The target is plant self-incompatibility protein S1 from Arabidopsis: MNRFLFFISFIAIYSRVNEACEKNEIVIINDLGPGRILQYHCRYPKKDFGVQYLNFDAIKTIQLRDEGFNITKWHCLLKHGLNMRYHKDILVYSQNTRAPQCGQVRVWTARLGMIWFKASYDVPSGRSLYWDY

The starting binder is an antibody Fv, numbered sequentially along each chain (H: heavy, L: light, target residues unprefixed): VH: EVQLQQSGPELVKPGASVKISCKASGYDFFLSKIHWVKQSHGKSLEWVGYTAYYDGHIGYNQKFKSKATLTLDNSSRTAYMELRSLTSEDSAVYYCVRLLVDDSGKEFIYWGQGTTLTVSS VL: DIKMTQSPSSMYASLGERVTITCKASQGVLDYLSWFQQKPGKSPKTLIYRASNLDDGVPSRFSGSGSGQDYSLTISSLEYEDMGIYYCLQRYSEPLTFGAGTKLELK

Folding the sequences together gives this model.
């Protein structure tokens, strides 16, 4: 009887911690310029979201949770330009540790000359990835 | 739902600097561009520049690049425009304007109430 | 810089009249054109985005049209509350530029 009550208590505490965990976000921004369409094709091992399109200035936010003890990985293939000739397949989100994390943000801004990445909205630092074609 | 609150009117002397604030309420501040617009008496509206909060990029109208400094403060959800070396030509009403475009292409464009700057000799 | 030529600079119109205000860009702006209304002592209010899309809460008597370099704002039946100054804005190319405004007054 005491073991059963302890076990139920432990499950209830664990459930409350999980519900307080803000989802992680992948943010994709089309900053290519007016009239330029960004194609994106996002997937992770269990799901493929198909080809999608984003108008200039538009923002796509994808919310996700880390998958417990598995390393969560998401890829997005980005394309733009005539016949979608410019392209880059990017690991847009990777779980850093086996412990699930909350509130992680990954911001990917598509520009004509490069793709800008930031791991937070308000840090000044970031890095460039260059289009392939 | 979004509301922009700008700092109050400023009366300043020539040569001084002033910092005008624009506080955003609402859900999606971090996904926005914050633009600044100058309106002078008897003149049309002039775009000063923007800050893209989501990636930290700043764009200036070249006309204002030596006059204005645009910044953001994430913790207070506040955008700032600092105007330096003030002259009577800087006397105007200044607006902040929030632009958000969702993934369907719908645009959300909200104007602040304006901040009157008077530079008196 | 893209010059926005707005016409007319001012006009008088009667209640119930159809009113059209035009905005010509010095080059094509791919429908990245907005219309704003400003009443005395107030901040501008968005009417139209992307040339023809009505902003939320804007009366259906307002409409936007045009493409390329030539754009129009139409009020199908003028009401007293429509008096004020109307501005166009292009955001196709930096610097973003406004028209000089059209003052709409009661006849």
């Amino acid at each position: 009887m005491n073991r059963f009550l302890f076990f139920i208590s432990f499950i209830a505490i664990y459930s409350r911690v999980n519900e307080a965990c803000e989802k992680n976000e992948i943010v994709i921004i089309n900053d290519l310029g007016p009239g330029r369409i960004l194609q994106y094709h996002c997937r992770y091992p269990k799901k493929d979201f198909g080809v999608q399109y984003l108008n200039f200035d538009a923002i796509k936010t994808i919310q996700l949770r880390d998958e417990g003890f598995n390393i969560t990985k998401w890829h997005c293939l980005l394309k733009h330009g005539l016949n979608m000739r410019y392209h880059k397949d990017i690991l847009v989100y990777s779980q850093n540790t086996r412990a699930p994390q909350c509130g992680q943000v990954r911001v990917w801004t598509a520009r004509l000359g490069m793709i800008w990445f930031k791991a937070s909205y308000d840090v000044p630092s970031g890095r460039s990835l260059y289009w392939d074609y | 739902e979004v509301q922009l609150q700008q700092s109050g009117p400023e009366l300043v002397k020539p040569g001084a600097s002033v910092k005008i604030s624009c506080k955003a309420s609402g859900y999606d501040f971090f996904l926005s561009k914050i633009h600044w617009v100058k309106q002078s008496h008897g003149k049309s509206l002039e775009w000063v520049g923007y800050t893209a909060y989501y990636d930290g990029h700043i764009g200036y109208n070249q006309k204002f690049k030596s006059k204005a400094t645009l910044t953001l403060d994430n913790s207070s959800r506040t955008a700032y425009m600092e105007l330096r070396s003030l002259t009577s030509e800087d006397s105007a009403v200044y607006y902040c304007v929030r632009l958000l475009v969702d993934d369907s292409g719908k645009e959300f464009i909200y104007w602040g109430q304006g901040t009157t700057l008077t530079v008196s000799s | 810089d893209i010059k926005m030529t707005q016409s007319p600079s001012s006009m008088y119109a009667s209640l119930g009249e159809r009113v059209t205000i035009t905005c010509k860009a010095s080059q094509g702006v791919l429908d990245y054109l907005s219309w704003f209304q400003q009443k005395p002592g107030k901040s501008p209010k968005t009417l139209i985005y992307r040339a023809s899309n009505l902003d939320d809460g804007v009366p259906s008597r307002f409409s936007g049209s045009g493409s390329g370099q030539d754009y129009s704002l139409t009020i199908s039946s003028l009401e007293y509350e429509d008096m004020g100054i109307y501005y166009c804005l292009q955001r196709y190319s930096e610097p973003l530029t406004f028209g000089a405004g059209t003052k709409l007054e009661l006849k």

All structures here are predictions, and every effect on binding is computed from them rather than measured.

## Variant 1: H:33 and H:101

The edits are H:lysine 33 to arginine and H:valine 101 to glycine. In the starting design, our template, H:Lys33 forms salt bridges with Asp31 and Asp57, while H:Val101 lies against Asp57 and Ala58 and pairs its backbone with Ile59.

With both applied, predicted binding is greatly reduced. No reliable complex emerges to inspect. Arginine may fit poorly between the aspartates, or glycine may loosen CDR-H3.

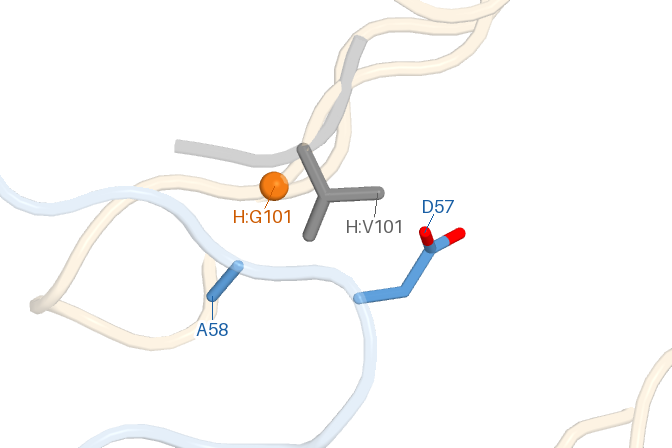
H:valine 101 to glycine, with the old residue gray, the new orange, and target Asp57 and Ala58 blue. Only one of the repeated predictions is pictured each time, with dashes for its possible hydrogen bonds; a bond that most other predictions lack is treated as absent in the text.

## Variant 2: H:53, H:55 and L:92

Here we have H:tyrosine 53 to phenylalanine, H:aspartate 55 to asparagine and L:tyrosine 92 to leucine. H:Tyr53 grazes Tyr121 and L:Tyr92 rests on Pro34. H:Asp55, though near the acidic Asp31, pairs with Arg111 and hydrogen-bonds to Thr109 and Lys118.

The prediction: a worse binder. H:Asn55 keeps only the backbone bond to Lys118. The other edited positions hold their contacts, so the loss may lie at H:55.

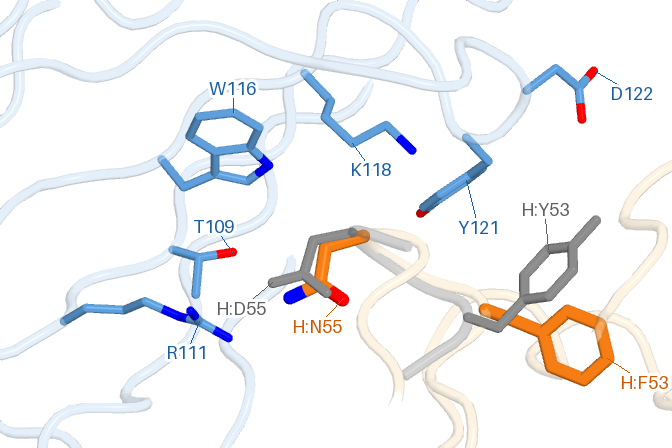
H:aspartate 55 to asparagine and H:tyrosine 53 to phenylalanine, with Thr109, Arg111, Lys118 and Tyr121.

## Variant 3: H:56 and L:91

This variant takes H:glycine 56 to aspartate and L:arginine 91 to proline. The glycine brushes Lys118, and the arginine forms a salt bridge with Asp57.

The thing to know about this pair is that it weakens the modelled interaction. H:Asp56 gains a salt bridge to Lys118 and a hydrogen bond to the Ser125 backbone. These apparently cannot offset the proline, which abandons Asp57 and may distort CDR-L3.

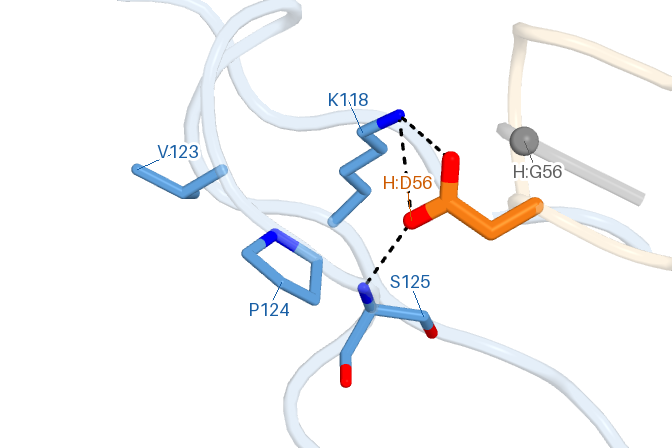
H:glycine 56 to aspartate, with Lys118 and Ser125.

## Variant 4: H:57 and H:105

The edits are H:histidine 57 to phenylalanine and H:glycine 105 to aspartate. The histidine lies against Arg111 and Trp116, hydrogen-bonding to the former, and the glycine has no regular partner.

With these applied, predicted binding is enhanced, and this becomes the template. H:Phe57 keeps the packing without the hydrogen bond, while H:Asp105 touches and hydrogen-bonds to Asn55. Either the more hydrophobic ring or the new polar contact could be responsible.

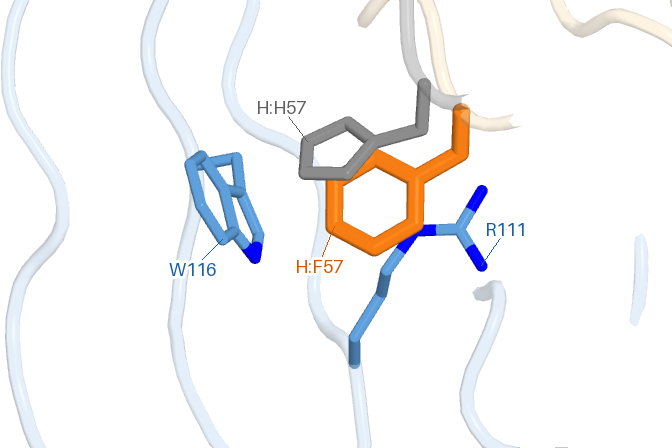
H:histidine 57 to phenylalanine, with Arg111 and Trp116.

## Variant 5: H:54, H:57 and L:92

Next come H:tyrosine 54 to phenylalanine, H:phenylalanine 57 to aspartate and L:tyrosine 92 to phenylalanine. H:Tyr54 currently covers Ile29 and Thr109 and hydrogen-bonds to Asp31. H:Phe57 sits on Arg111 and Trp116, and L:Tyr92 on Pro34.

The computed result: a worse binder. Both new phenylalanines preserve their packing, though H:Phe54 cannot bond to Asp31. H:Asp57 loses its packing and brings negative charge near Asp31, plausibly the larger cost. Framework H:Asn74 shifts from Asp122 to the Tyr121 backbone.

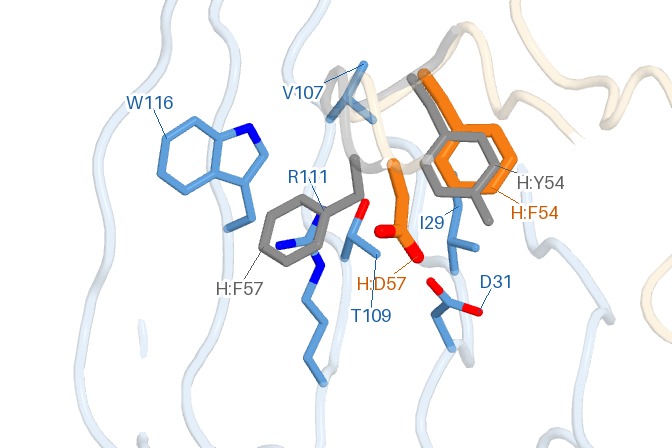
H:tyrosine 54 to phenylalanine and H:phenylalanine 57 to aspartate, with Ile29, Asp31, Arg111 and Trp116.

## Variant 6: H:30, H:55 and H:103

This one combines H:phenylalanine 30 to histidine, H:aspartate 55 to serine and H:aspartate 103 to alanine. H:Phe30 touches Tyr121, and H:Asp55 pairs with Arg111 close to Asp31. H:Asp103 has a salt bridge to Lys60 and a backbone bond to Ile59.

Together they strengthen the predicted interaction and are carried forward. Both salt bridges go, as does the H:Tyr54 bond to Asp31. However, H:His30 still meets Tyr121, and H:Ala103 keeps its backbone bond and Lys60 packing. The H:Ser55 backbone bonds to Ser125, and H:Asn74 to the Tyr121 backbone. Relief of repulsion from Asp31 may help, but asparagine also removed that charge in variant 2, so serine's size or the companion edits probably matter.

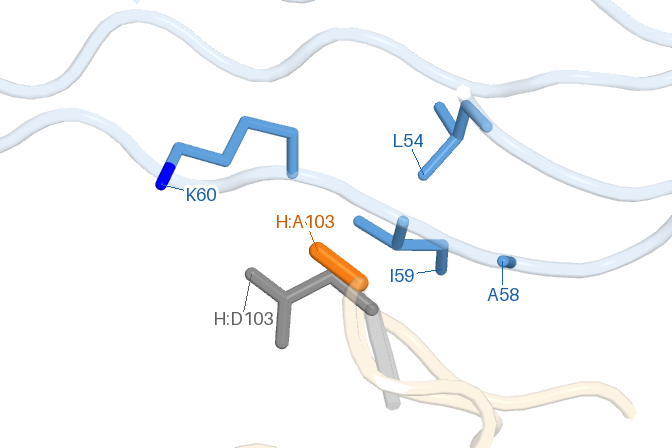
H:aspartate 103 to alanine, with Ile59 and Lys60.

## Variant 7: H:27, H:54 and H:102

The edits are H:tyrosine 27 to alanine, H:tyrosine 54 to isoleucine and H:aspartate 102 to tyrosine. H:Tyr27 makes no lasting target contact, H:Tyr54 covers Ile29 and Ile59, and H:Asp102 skims Ala58 and Ile59.

With these applied, expected binding is reduced. Yet H:Ile54 reaches Val27, Ile29, Val107 and Tyr121, and H:Tyr102 stays peripheral, so the contacts offer little explanation. Removing the H:Tyr27 ring might unsettle CDR-H1.

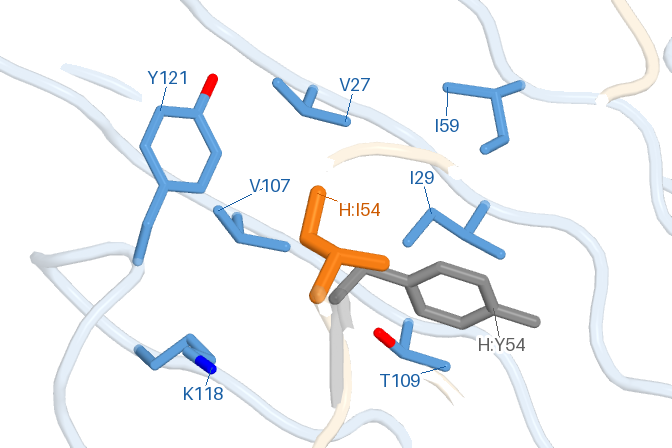
H:tyrosine 54 to isoleucine, with Val27, Ile29, Val107 and Tyr121.

## Variant 8: H:31, H:105 and L:91

Here we have H:leucine 31 to phenylalanine, H:aspartate 105 to arginine and L:arginine 91 to glutamate. The leucine nestles against Val27, Ile59 and Tyr121, the aspartate bonds to Asn55, and the arginine pairs with Asp57.

The prediction: a much worse binder, with no dependable placement on the target. I suspect the charge reversal facing Asp57, although nothing isolates it.

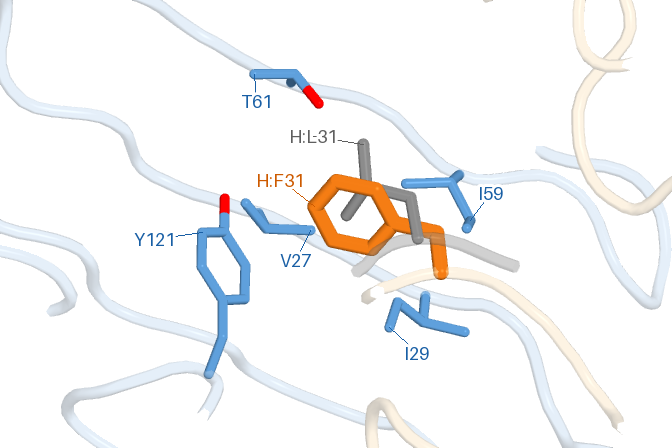
H:leucine 31 to phenylalanine, with Val27, Ile59 and Tyr121.

## Variant 9: H:31, H:54 and H:57

Now H:leucine 31 to phenylalanine joins H:tyrosine 54 to aspartate and H:phenylalanine 57 to methionine. The first two positions cover the hydrophobic patch around Ile59, and the third covers Arg111 and Trp116.

What matters is that this set greatly weakens the computed interaction. H:Phe31 retains leucine's partners, but H:Asp54 loses Ile59 and H:Met57 hardly reaches Arg111 or Trp116. Losing both CDR-H2 rings while placing a charge against Ile29 is the likely trouble.

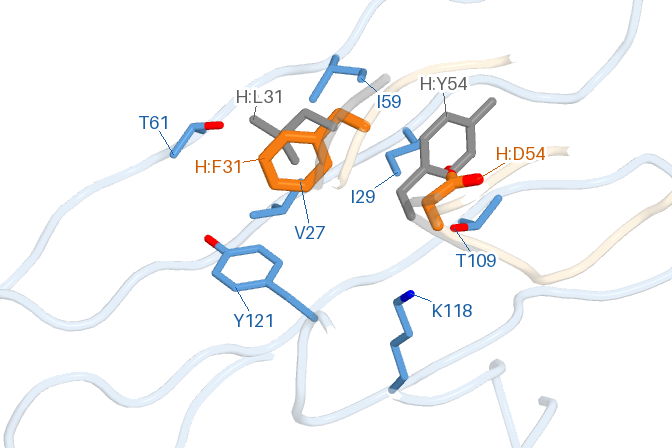
H:tyrosine 54 to aspartate and H:leucine 31 to phenylalanine, with Val27, Ile29, Ile59 and Tyr121.

## Variant 10: H:54, H:99 and L:32

The edits are H:tyrosine 54 to aspartate, H:leucine 99 to serine and L:tyrosine 32 to phenylalanine. H:Tyr54 lies on Ile29 and Ile59, whereas H:Leu99 only brushes Asp57, and L:Tyr32 skims Asn55 and Phe56.

With these applied, predicted binding falls sharply, and no trustworthy complex forms. The aspartate shared with variant 9 suggests that this hydrophobic patch tolerates a carboxylate poorly.

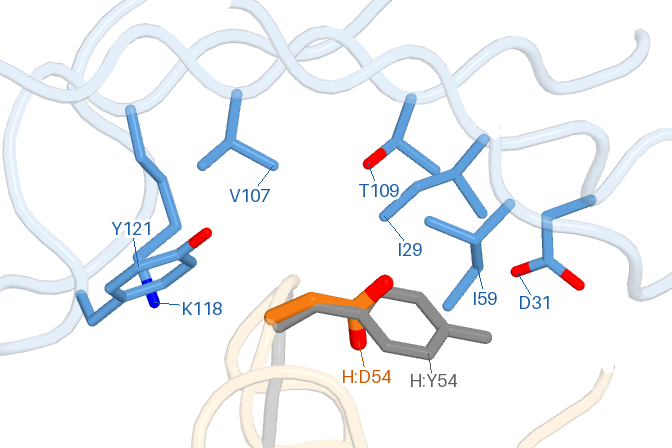
H:tyrosine 54 to aspartate, with Ile29, Asp31 and Ile59.

## Variant 11: H:31, H:102 and H:103

This variant takes H:leucine 31 to valine, H:aspartate 102 to leucine and H:alanine 103 to methionine. H:Leu31 touches Val27, Ile59 and Tyr121, H:Asp102 is peripheral, and H:Ala103 pairs its backbone with Ile59 beside Lys60.

The modelled result: a worse binder. H:Val31 loses Val27, and H:Leu102 gains nothing. H:Met103 reaches Leu54 but gives up the backbone bond. These losses seem to outweigh new contacts elsewhere with Pro34, Met114 and Trp116.

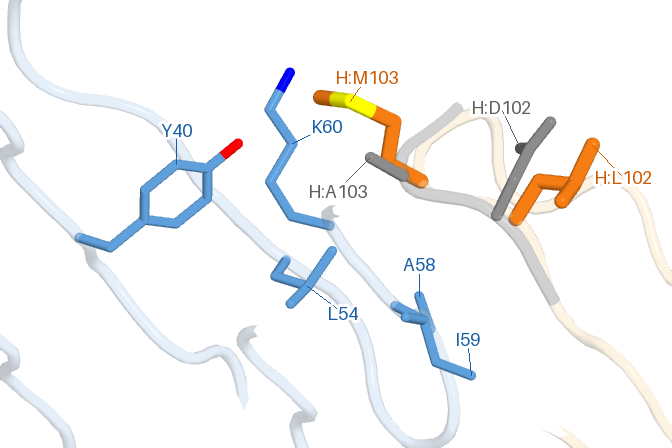
H:alanine 103 to methionine and H:aspartate 102 to leucine, with Leu54, Ile59 and Lys60.

## Variant 12: H:28 and L:31

The edits are H:aspartate 28 to asparagine and L:aspartate 31 to asparagine. Neither aspartate consistently touches the target.

The pair leaves the predicted interaction essentially alone and is not kept. The asparagines find no partners either, which probably explains it.

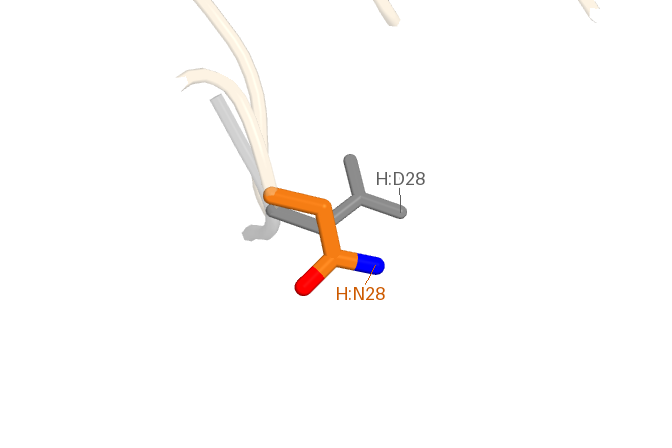
H:aspartate 28 to asparagine, with no target residue near enough to show.

## Variant 13: H:31, H:53 and H:57

Here H:leucine 31 to valine accompanies H:tyrosine 53 to phenylalanine and H:phenylalanine 57 to arginine. H:Leu31 meets Val27, Ile59 and Tyr121, H:Tyr53 grazes Lys118, and H:Phe57 covers Arg111 and Trp116.

With these applied, computed binding is reduced. H:Val31 holds only Ile59, and H:Phe53 remains marginal. H:Arg57 gains a salt bridge to Asp31 but leaves Trp116 and sits against the like-charged Arg111. Lost packing and repulsion probably both contribute.

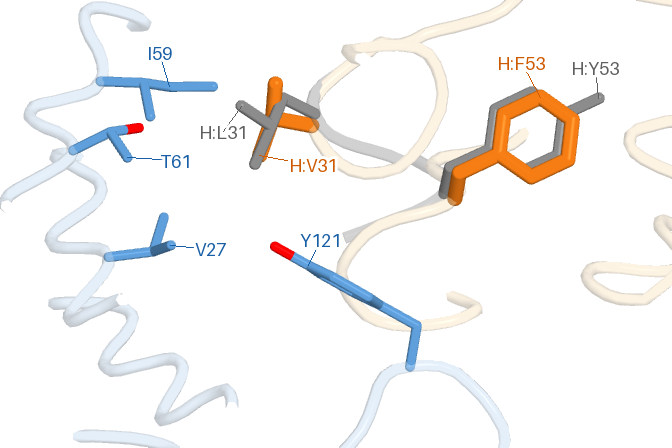
H:leucine 31 to valine and H:tyrosine 53 to phenylalanine, with Val27, Ile59 and Tyr121.

## Variant 14: H:30, H:55 and H:103

The edits are H:histidine 30 to phenylalanine, H:serine 55 to aspartate and H:alanine 103 to glutamate. The histidine contacts Tyr121, the serine Ser125, and the alanine Ile59 and Lys60.

The prediction: a worse binder. This nearly reverses variant 6, restoring salt bridges to Arg111 and Lys60, but H:Asp55 again approaches Asp31 and H:Asn74 releases Tyr121. Those bridges may not repay the repulsion and the cost of stripping water from the charges.

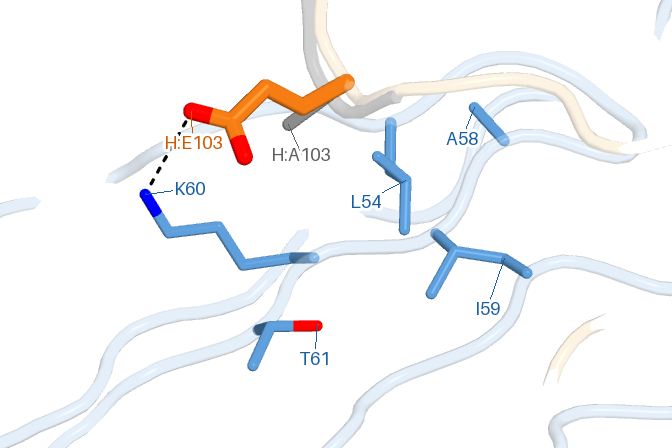
H:alanine 103 to glutamate, with Ile59 and Lys60.

## Variant 15: H:28 and H:53

This one pairs H:aspartate 28 to asparagine with H:tyrosine 53 to tryptophan. The aspartate has no regular partner, and the tyrosine just reaches Lys118.

The thing to know is that the modelled interaction hardly changes, so the template stays. H:Asn28 remains free and H:Trp53 still only grazes Lys118, suggesting that extra bulk there buys little. H:Leu31 slips off Ile59 without evident cost.

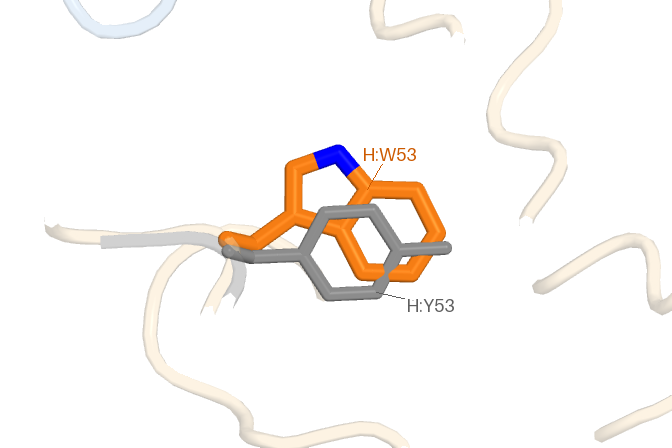
H:tyrosine 53 to tryptophan, with no target residue close enough to draw.

## Variant 16: H:58, H:100 and L:31

The edits are H:isoleucine 58 to threonine, H:leucine 100 to arginine and L:aspartate 31 to asparagine. Of the old residues, only H:Leu100 reaches the target, brushing Ile59.

With these applied, predicted binding is enhanced, and all are kept. None of the new residues makes a persistent target contact, although H:Phe57 now also touches Met114. An indirect adjustment of the loops is possible, but the contacts do not settle the cause.

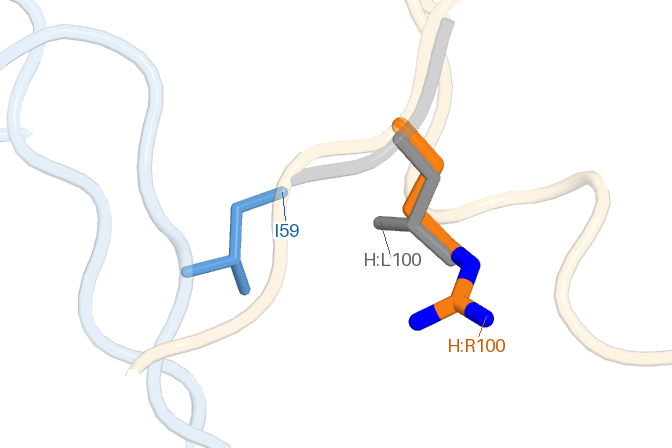
H:leucine 100 to arginine, with Ile59.

## What this target wants

The best design is variant 16, which carries the edits of variants 4 and 6 and is predicted to bind far better than the start: VH: EVQLQQSGPELVKPGASVKISCKASGYDFHLSKIHWVKQSHGKSLEWVGYTAYYSGFTGYNQKFKSKATLTLDNSSRTAYMELRSLTSEDSAVYYCVRLRVDASDKEFIYWGQGTTLTVSS VL: DIKMTQSPSSMYASLGERVTITCKASQGVLNYLSWFQQKPGKSPKTLIYRASNLDDGVPSRFSGSGSGQDYSLTISSLEYEDMGIYYCLQRYSEPLTFGAGTKLELK

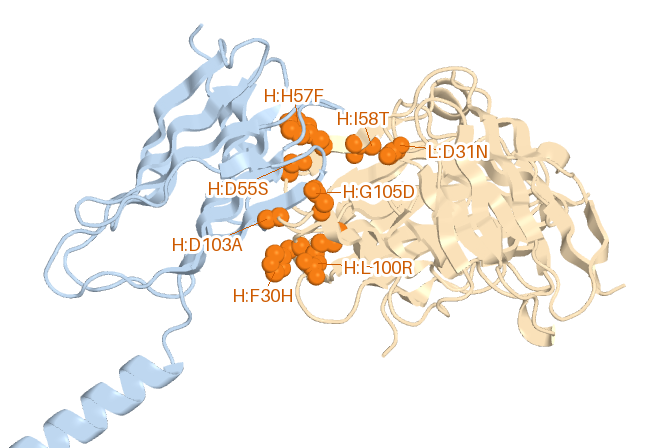
The whole final complex, with the target pale blue, the binder pale orange, and side chains that differ from the start as orange spheres.

The predictions favor hydrophobic cover over the target's strands: leucine at H:31 against Ile59 and Tyr121, tyrosine at H:54 against Ile29 and Ile59, and phenylalanine at H:57 against Arg111, Met114 and Trp116. They also favor keeping H:Lys33 opposite Asp31 and Asp57, with L:Arg91 sharing Asp57.

In CDR-H3, the preferred arrangement has H:Val101 and a small H:Ala103 pairing their backbones with Ile59, while H:Asp105 bonds to Asn55. A small, neutral serine suits H:55. Rings at H:30, L:32 and L:92 complete the interface on Tyr121, Phe56 and Pro34.

Because the edits always come in groups, each preference is an inference. With that caution, the predictions argue against acids at H:54, H:55 and H:57, arginine at H:57, shortening H:Leu31, enlarging H:Ala103 and removing the positive charge at L:91. They give no support to adding a salt bridge at the price of lost packing or a nearby like charge.